The target is the Antitoxin Xre/MbcA/ParS-like toxin-binding domain-containing protein from Gammaproteobacteria.

Target sequence: MSDNQAWANYAGLFLDEFDDTKENRELIDYVGDKEIAAVIKYHFRATYKNWLTSKVDALDGKTPSECLKSERGRSQLKEILMRMH

Starting minibinder sequence: SLIEKIKERAKKVQDLAEEIVKKLGLLLAFFAYIEEESPDYGYVKLGLTYKEDGKIKSISKEEEIKSEEPFKLIMKLLDEMEKFLEERRANN

Every structure here is a computed model of the binder with its target, and every outcome is a prediction drawn from those models rather than a measurement.

## Variant 1: Q14E

Problem: What happens when Q14E places a negative charge on the binder's first helix?

Solution: The variant scores about level with the starting sequence, which remains the working design. Binder Q14 rests against target M1, while the similarly sized glutamate only grazes target S2. Giving up the M1 contact appears to cost little.

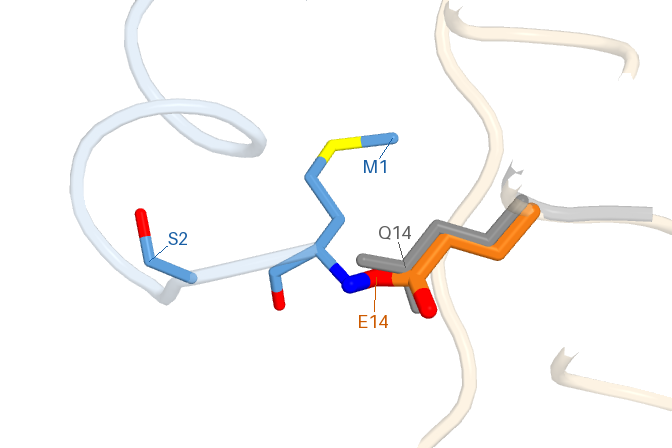
Q14E near target M1 and S2, with the old side chain in gray, the new one in orange and target residues in blue. Only one of the repeated predictions is pictured each time, with dashes for its possible hydrogen bonds; a bond that most other predictions lack is treated as absent in the text.

## Variant 2: Q14W

Problem: How does a large aromatic side chain, Q14W, fare at the same position?

Solution: Predicted affinity is essentially unchanged, so Q14 stays. The tryptophan keeps the contact with target M1 and also reaches Q5 and A6. Elsewhere, binder K45 gains a salt bridge to target E79, and binder K51 settles against target L13. These additional contacts do not add up to a better design.

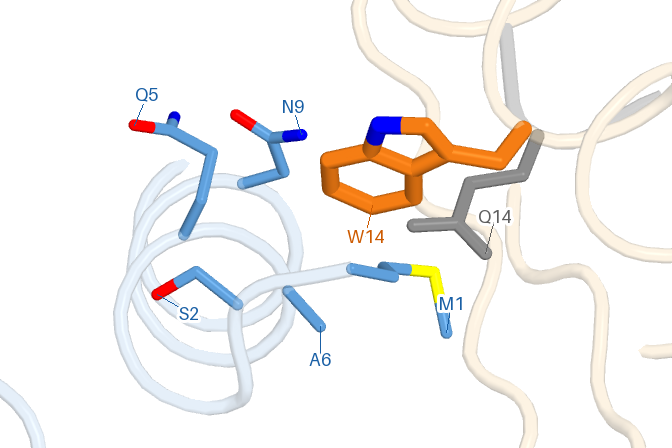
Q14W alongside target M1, S2, Q5, A6 and N9.

## Variant 3: L27I

Problem: L27I exchanges a leucine in the binder's first strand for its isomer. What does the change in shape do?

Solution: The variant is expected to be a weaker binder, and L27 is kept. The leucine makes only glancing contact with target G12, L13 and D16, yet with isoleucine the binder cannot be placed reliably on the target. Isoleucine branches closer to the backbone and may fit its surroundings less well, though such light contacts do not explain the loss.

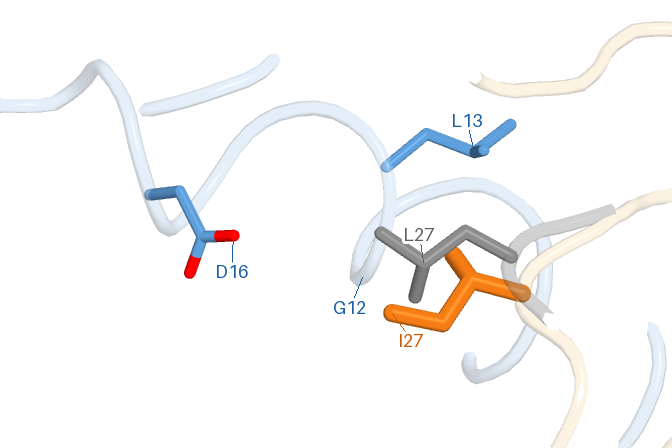
L27I with target G12, L13 and D16.

## Variant 4: S60T

Problem: What is the effect of S60T, which adds a methyl group in the binder's third strand?

Solution: It scores about the same as the working design and is not carried forward. Binder S60 hydrogen bonds to H85, a loop residue of the target. Threonine leans against that histidine without the bond, so one modest interaction may be standing in for another.

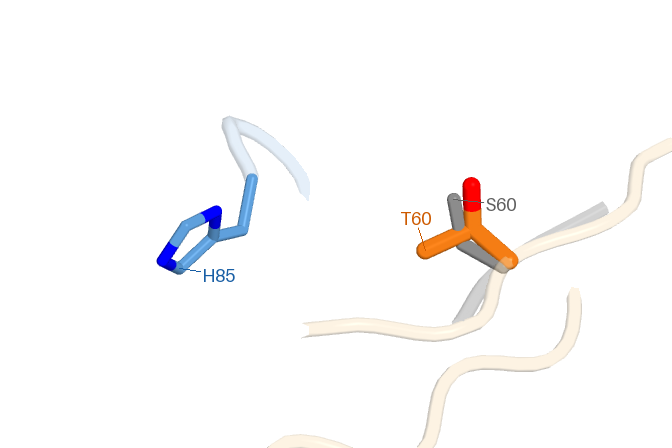
S60T next to target H85.

## Variant 5: V21L

Problem: V21L lengthens a hydrophobic side chain on the binder's first helix. How does the design respond?

Solution: The mutation is expected to reduce affinity, so V21 remains. The valine just brushes target N9, and the leucine variant gives no dependable model of the complex. A longer side chain may crowd the target or the binder's own fold, but the contacts leave the cause open.

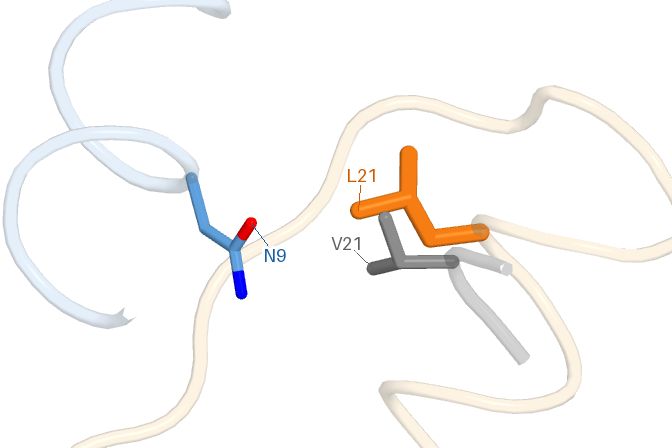
V21L beside target N9.

## Variant 6: K45F

Problem: What follows when K45F replaces a positive charge with an aromatic ring in the binder's second strand?

Solution: The variant is expected to be a much stronger binder and becomes the working design. Binder K45 lies against target R83 and hydrogen bonds to its backbone, but this brings two positive charges close together. Phenylalanine gives up the hydrogen bond and keeps the packing.

The likely gain is relief from repulsion, helped by a flat ring that suits arginine's long chain and planar charged tip. A hydrogen bond can be worth losing when the side chain that makes it carries an unfavorable charge.

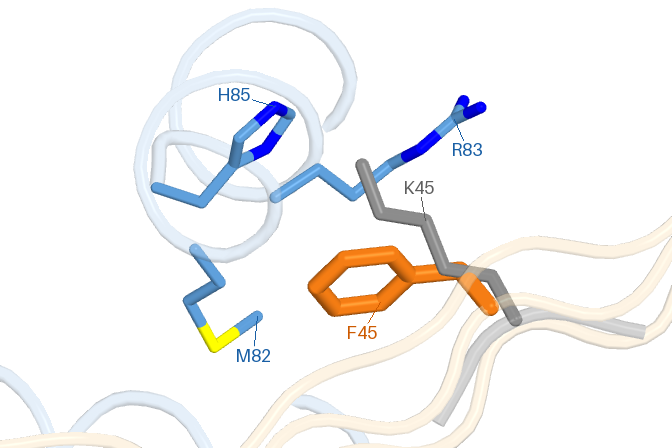
K45F with target M82, R83 and H85.

## Variant 7: S58K

Problem: With F45 in place, what does S58K do in the binder's third strand?

Solution: Expected affinity hardly moves, and the working design keeps S58. The serine has no consistent contact with the target, whereas lysine reaches far enough to hydrogen bond to the backbone of target M82 and M84. Those bonds may only repay the cost of pinning down a flexible side chain and displacing its water.

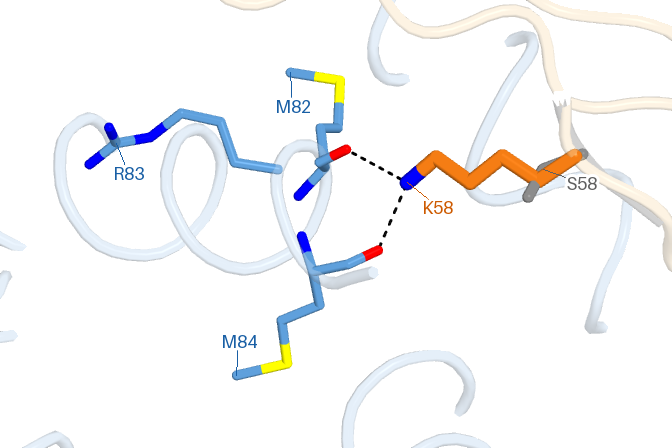
S58K near target M82, R83 and M84.

## Variant 8: K51E

Problem: K51E reverses a charge in the binder's second strand. How does it compare?

Solution: It scores far below the working design and is set aside. Binder K51 forms a salt bridge with target D16 and a hydrogen bond to the backbone of target L13. The glutamate variant has no trustworthy placement, so its contacts are unknown. An acid here would plausibly repel D16, and it cannot donate a hydrogen bond as lysine does.

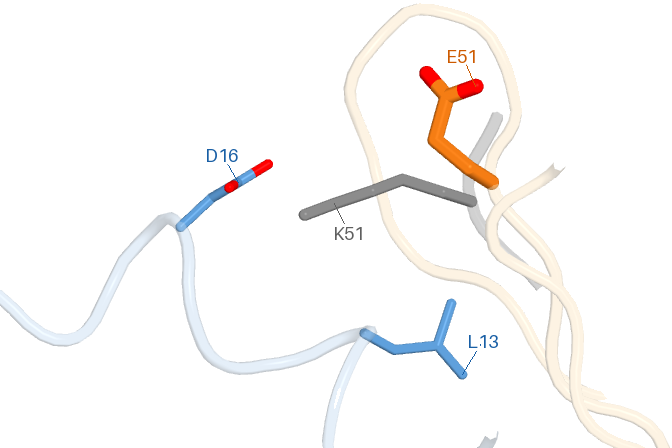
K51E overlaid on the working design's pose, with target L13 and D16.

## Variant 9: K51T

Problem: What about a small, neutral side chain at that position, K51T?

Solution: This mutation is expected to reduce affinity sharply, and K51 stays. Where lysine engages target L13 and D16, threonine leaves the modeled binding arrangement uncertain. It carries no negative charge, so repulsion alone cannot account for both losses at this position. The missing salt bridge is a more likely common cause.

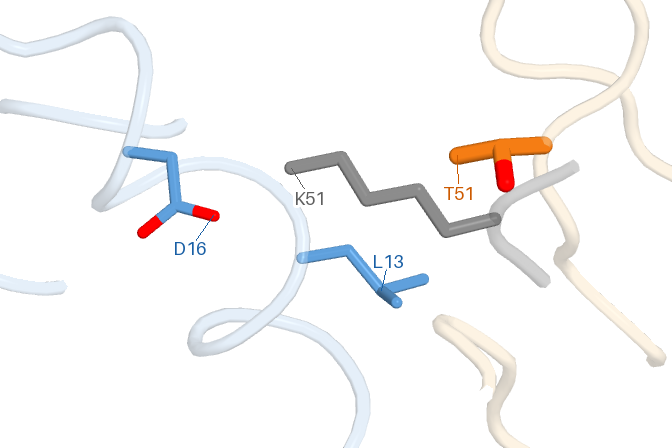
K51T with target L13 and D16.

## Variant 10: K51H

Problem: Histidine can donate hydrogen bonds and sometimes carries a positive charge. How does K51H fare?

Solution: A much weaker binder is expected, so lysine is again retained. The complex is too uncertain to show what replaces the bonds to target L13 and D16. Histidine is shorter than lysine and mostly uncharged at neutral pH. Together, the three replacements suggest that this position needs a positive charge on a long side chain.

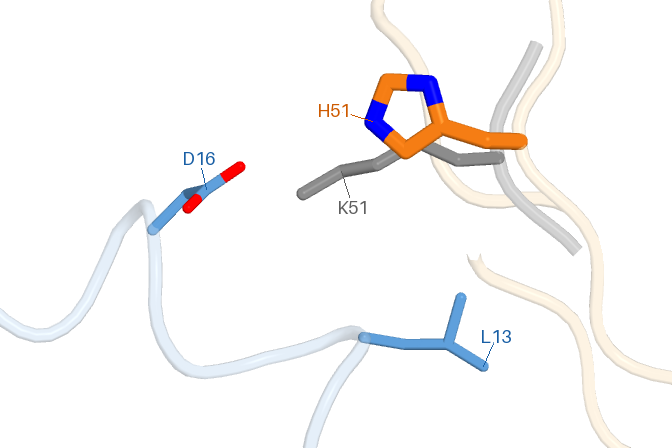
K51H superimposed on the working design's pose, beside target L13 and D16.

## Variant 11: Y33F

Problem: Y33F removes a hydroxyl from a ring in the binder's first strand. What is the result?

Solution: The mutation is expected to enhance affinity and joins K45F in the working design. Binder Y33 sits against target E79 and R83, and phenylalanine keeps both while adding M82. Nearby, binder F31 gains contact with target Y10 and loses it with R83. Without a hydroxyl that needs water or a bonding partner, the ring may nestle more easily against the nonpolar methionine.

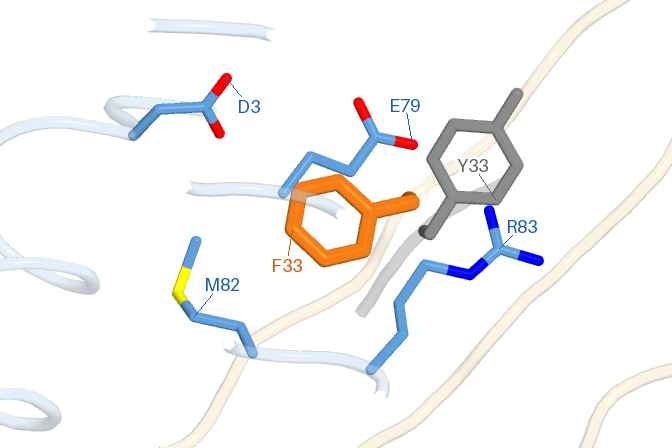
Y33F among target D3, E79, M82 and R83.

## Variant 12: E18N

Problem: What happens when E18N swaps an acid for a shorter, neutral amide on the binder's first helix?

Solution: The variant scores above the working design, and N18 is carried forward with F33 and F45. Both glutamate and asparagine lie against target Q5 and hydrogen bond to target N9, while binder Q14 loses its close contact with target M1. The contacts therefore do not explain the gain. One possibility is that a neutral group makes the same bond at a lower cost in shedding water.

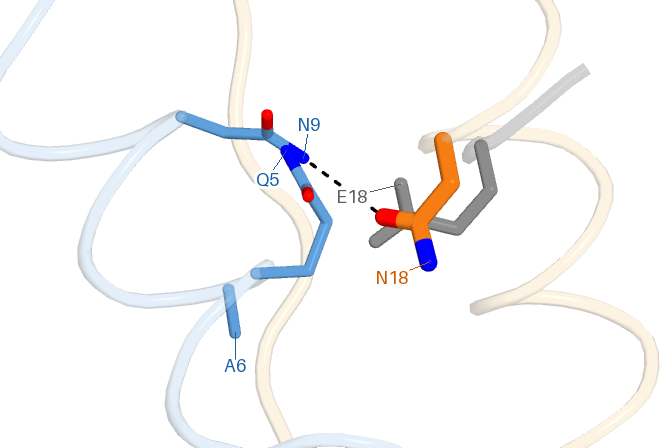
E18N with target Q5, A6 and N9.

## Variant 13: Q14N

Problem: One helical turn away, Q14N shortens another binder side chain. What does that do?

Solution: The variant scores on a par with the working design, which keeps Q14. The glutamine now only skims target M1, A6 and N9, and asparagine makes similarly faint contact with target D3. As with glutamate and tryptophan, the result suggests a peripheral position that contributes little.

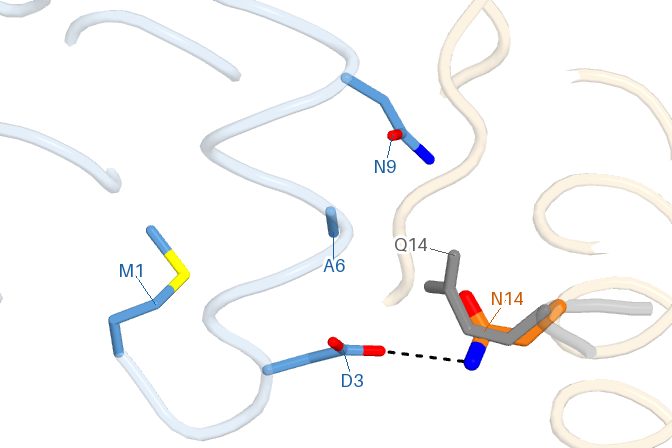
Q14N near target M1, D3, A6 and N9.

## Variant 14: N18H

Problem: How does the binder's first helix take a polar ring, N18H?

Solution: No real change in affinity is expected, and N18 stays. Histidine keeps the contact with target Q5 but hydrogen bonds to target D3 instead of N9. Binder Q14 also gains a bond to D3. That two largely neutral residues do about equally well fits the idea that removing glutamate's charge is what helps here.

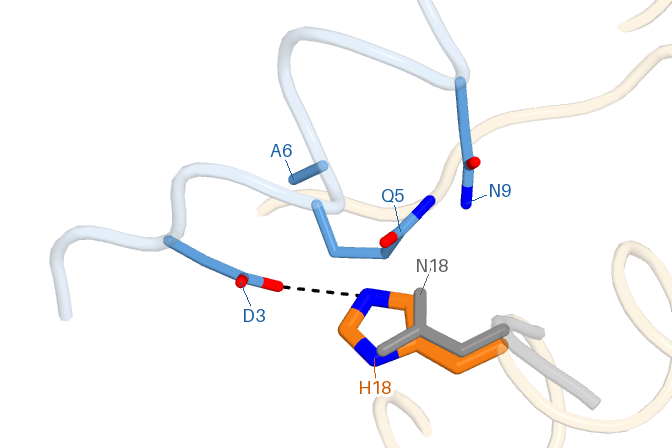
N18H alongside target D3, Q5, A6 and N9.

## Variant 15: F31D

Problem: F31D puts a small acid in place of a ring in the binder's first strand. Where does it rank?

Solution: It scores below the working design, so F31 is retained. The phenylalanine spans target Y10 and M82, while aspartate reaches only M82. The variant probably suffers both from losing the aromatic contact and from holding a charge against a nonpolar surface.

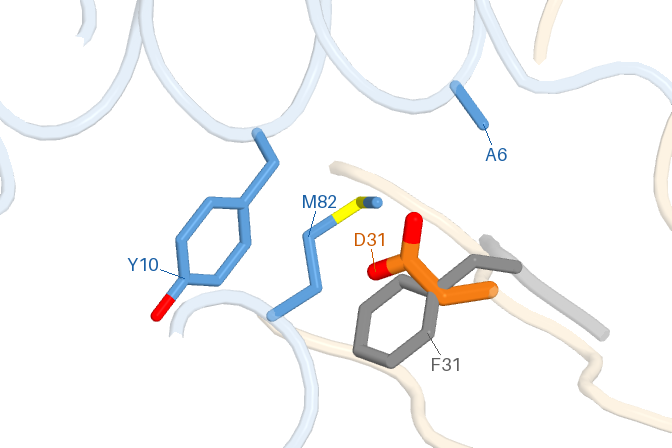
F31D with target A6, Y10 and M82.

## Variant 16: S58F

Problem: What does an aromatic side chain, S58F, bring to the binder's third strand?

Solution: The variant is expected to bind about as well as the working design, and S58 remains. Serine now lies just within reach of target H85, and phenylalanine makes fuller contact with it. As with S58K, extra contact with this end of the target brings no clear predicted benefit.

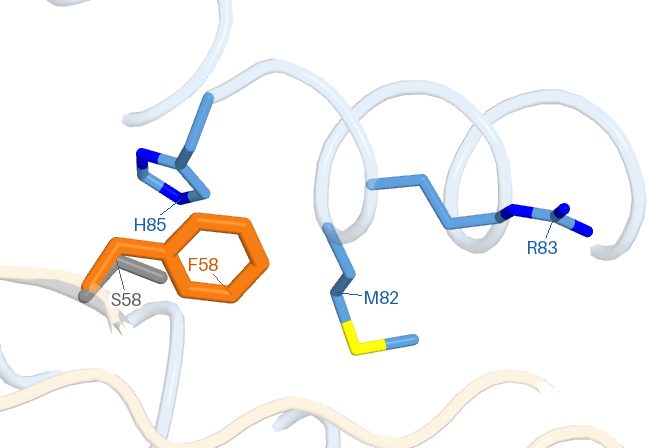
S58F near target M82, R83 and H85.

## Variant 17: F31W

Problem: F31W enlarges an aromatic side chain in the binder's first strand. How does it fare?

Solution: The two designs score about alike, so the working design keeps F31. Tryptophan holds on to target M82 and trades the contact with Y10 for one with R83. Set beside F31D, this suggests that a large, mostly nonpolar ring matters more than its exact partners.

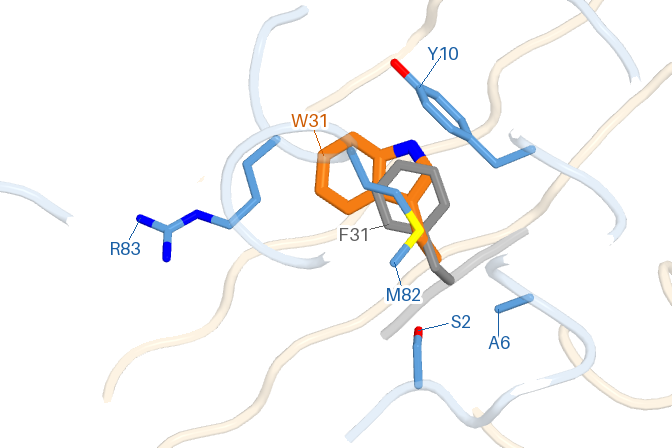
F31W among target S2, A6, Y10, M82 and R83.

## What this target wants from a binder

The best design is E18N+Y33F+K45F. It scores far above the starting sequence, and its interface is modeled with confidence.

Final sequence: SLIEKIKERAKKVQDLANEIVKKLGLLLAFFAFIEEESPDYGYVFLGLTYKEDGKIKSISKEEEIKSEEPFKLIMKLLDEMEKFLEERRANN

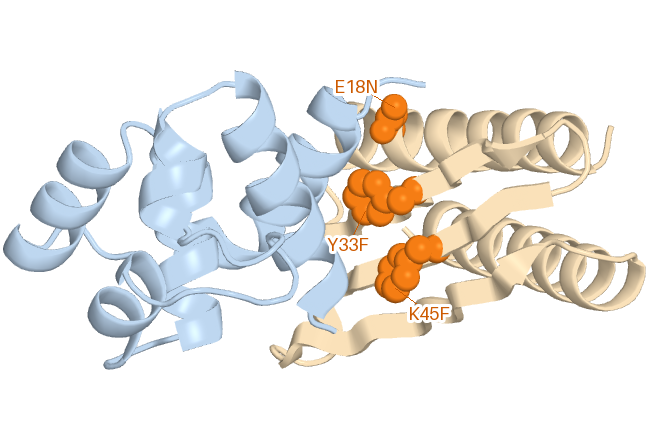
The whole final complex, with the target in pale blue, the binder in pale orange and the side chains that differ from the start as orange spheres.

The predictions favor aromatic, uncharged side chains facing the target's helical residues E79, M82 and R83. Binder F45 covers R83 and brings the largest gain, F33 meets all three, and F31 links M82 to target Y10, with tryptophan an acceptable substitute at 31. Binder E62 adds a salt bridge to R83. Binder A29, T49 and I56 extend the packing across target N9, Y10, L13, F14 and Y42, although no variant tests these three or E62.

Among the polar positions, the predictions strongly favor lysine at binder 51, opposite target D16. At binder 18 they favor a neutral hydrogen-bonding residue, asparagine or histidine, beside target Q5. Binder positions 14, 58 and 60 tolerate the replacements tried without rewarding them.

The models argue against a positive charge at binder 45, a small acid at 31 and the loss of K51. They also disfavor V21L and L27I, a reminder that even a conservative mutation at a lightly contacting position can reduce predicted affinity.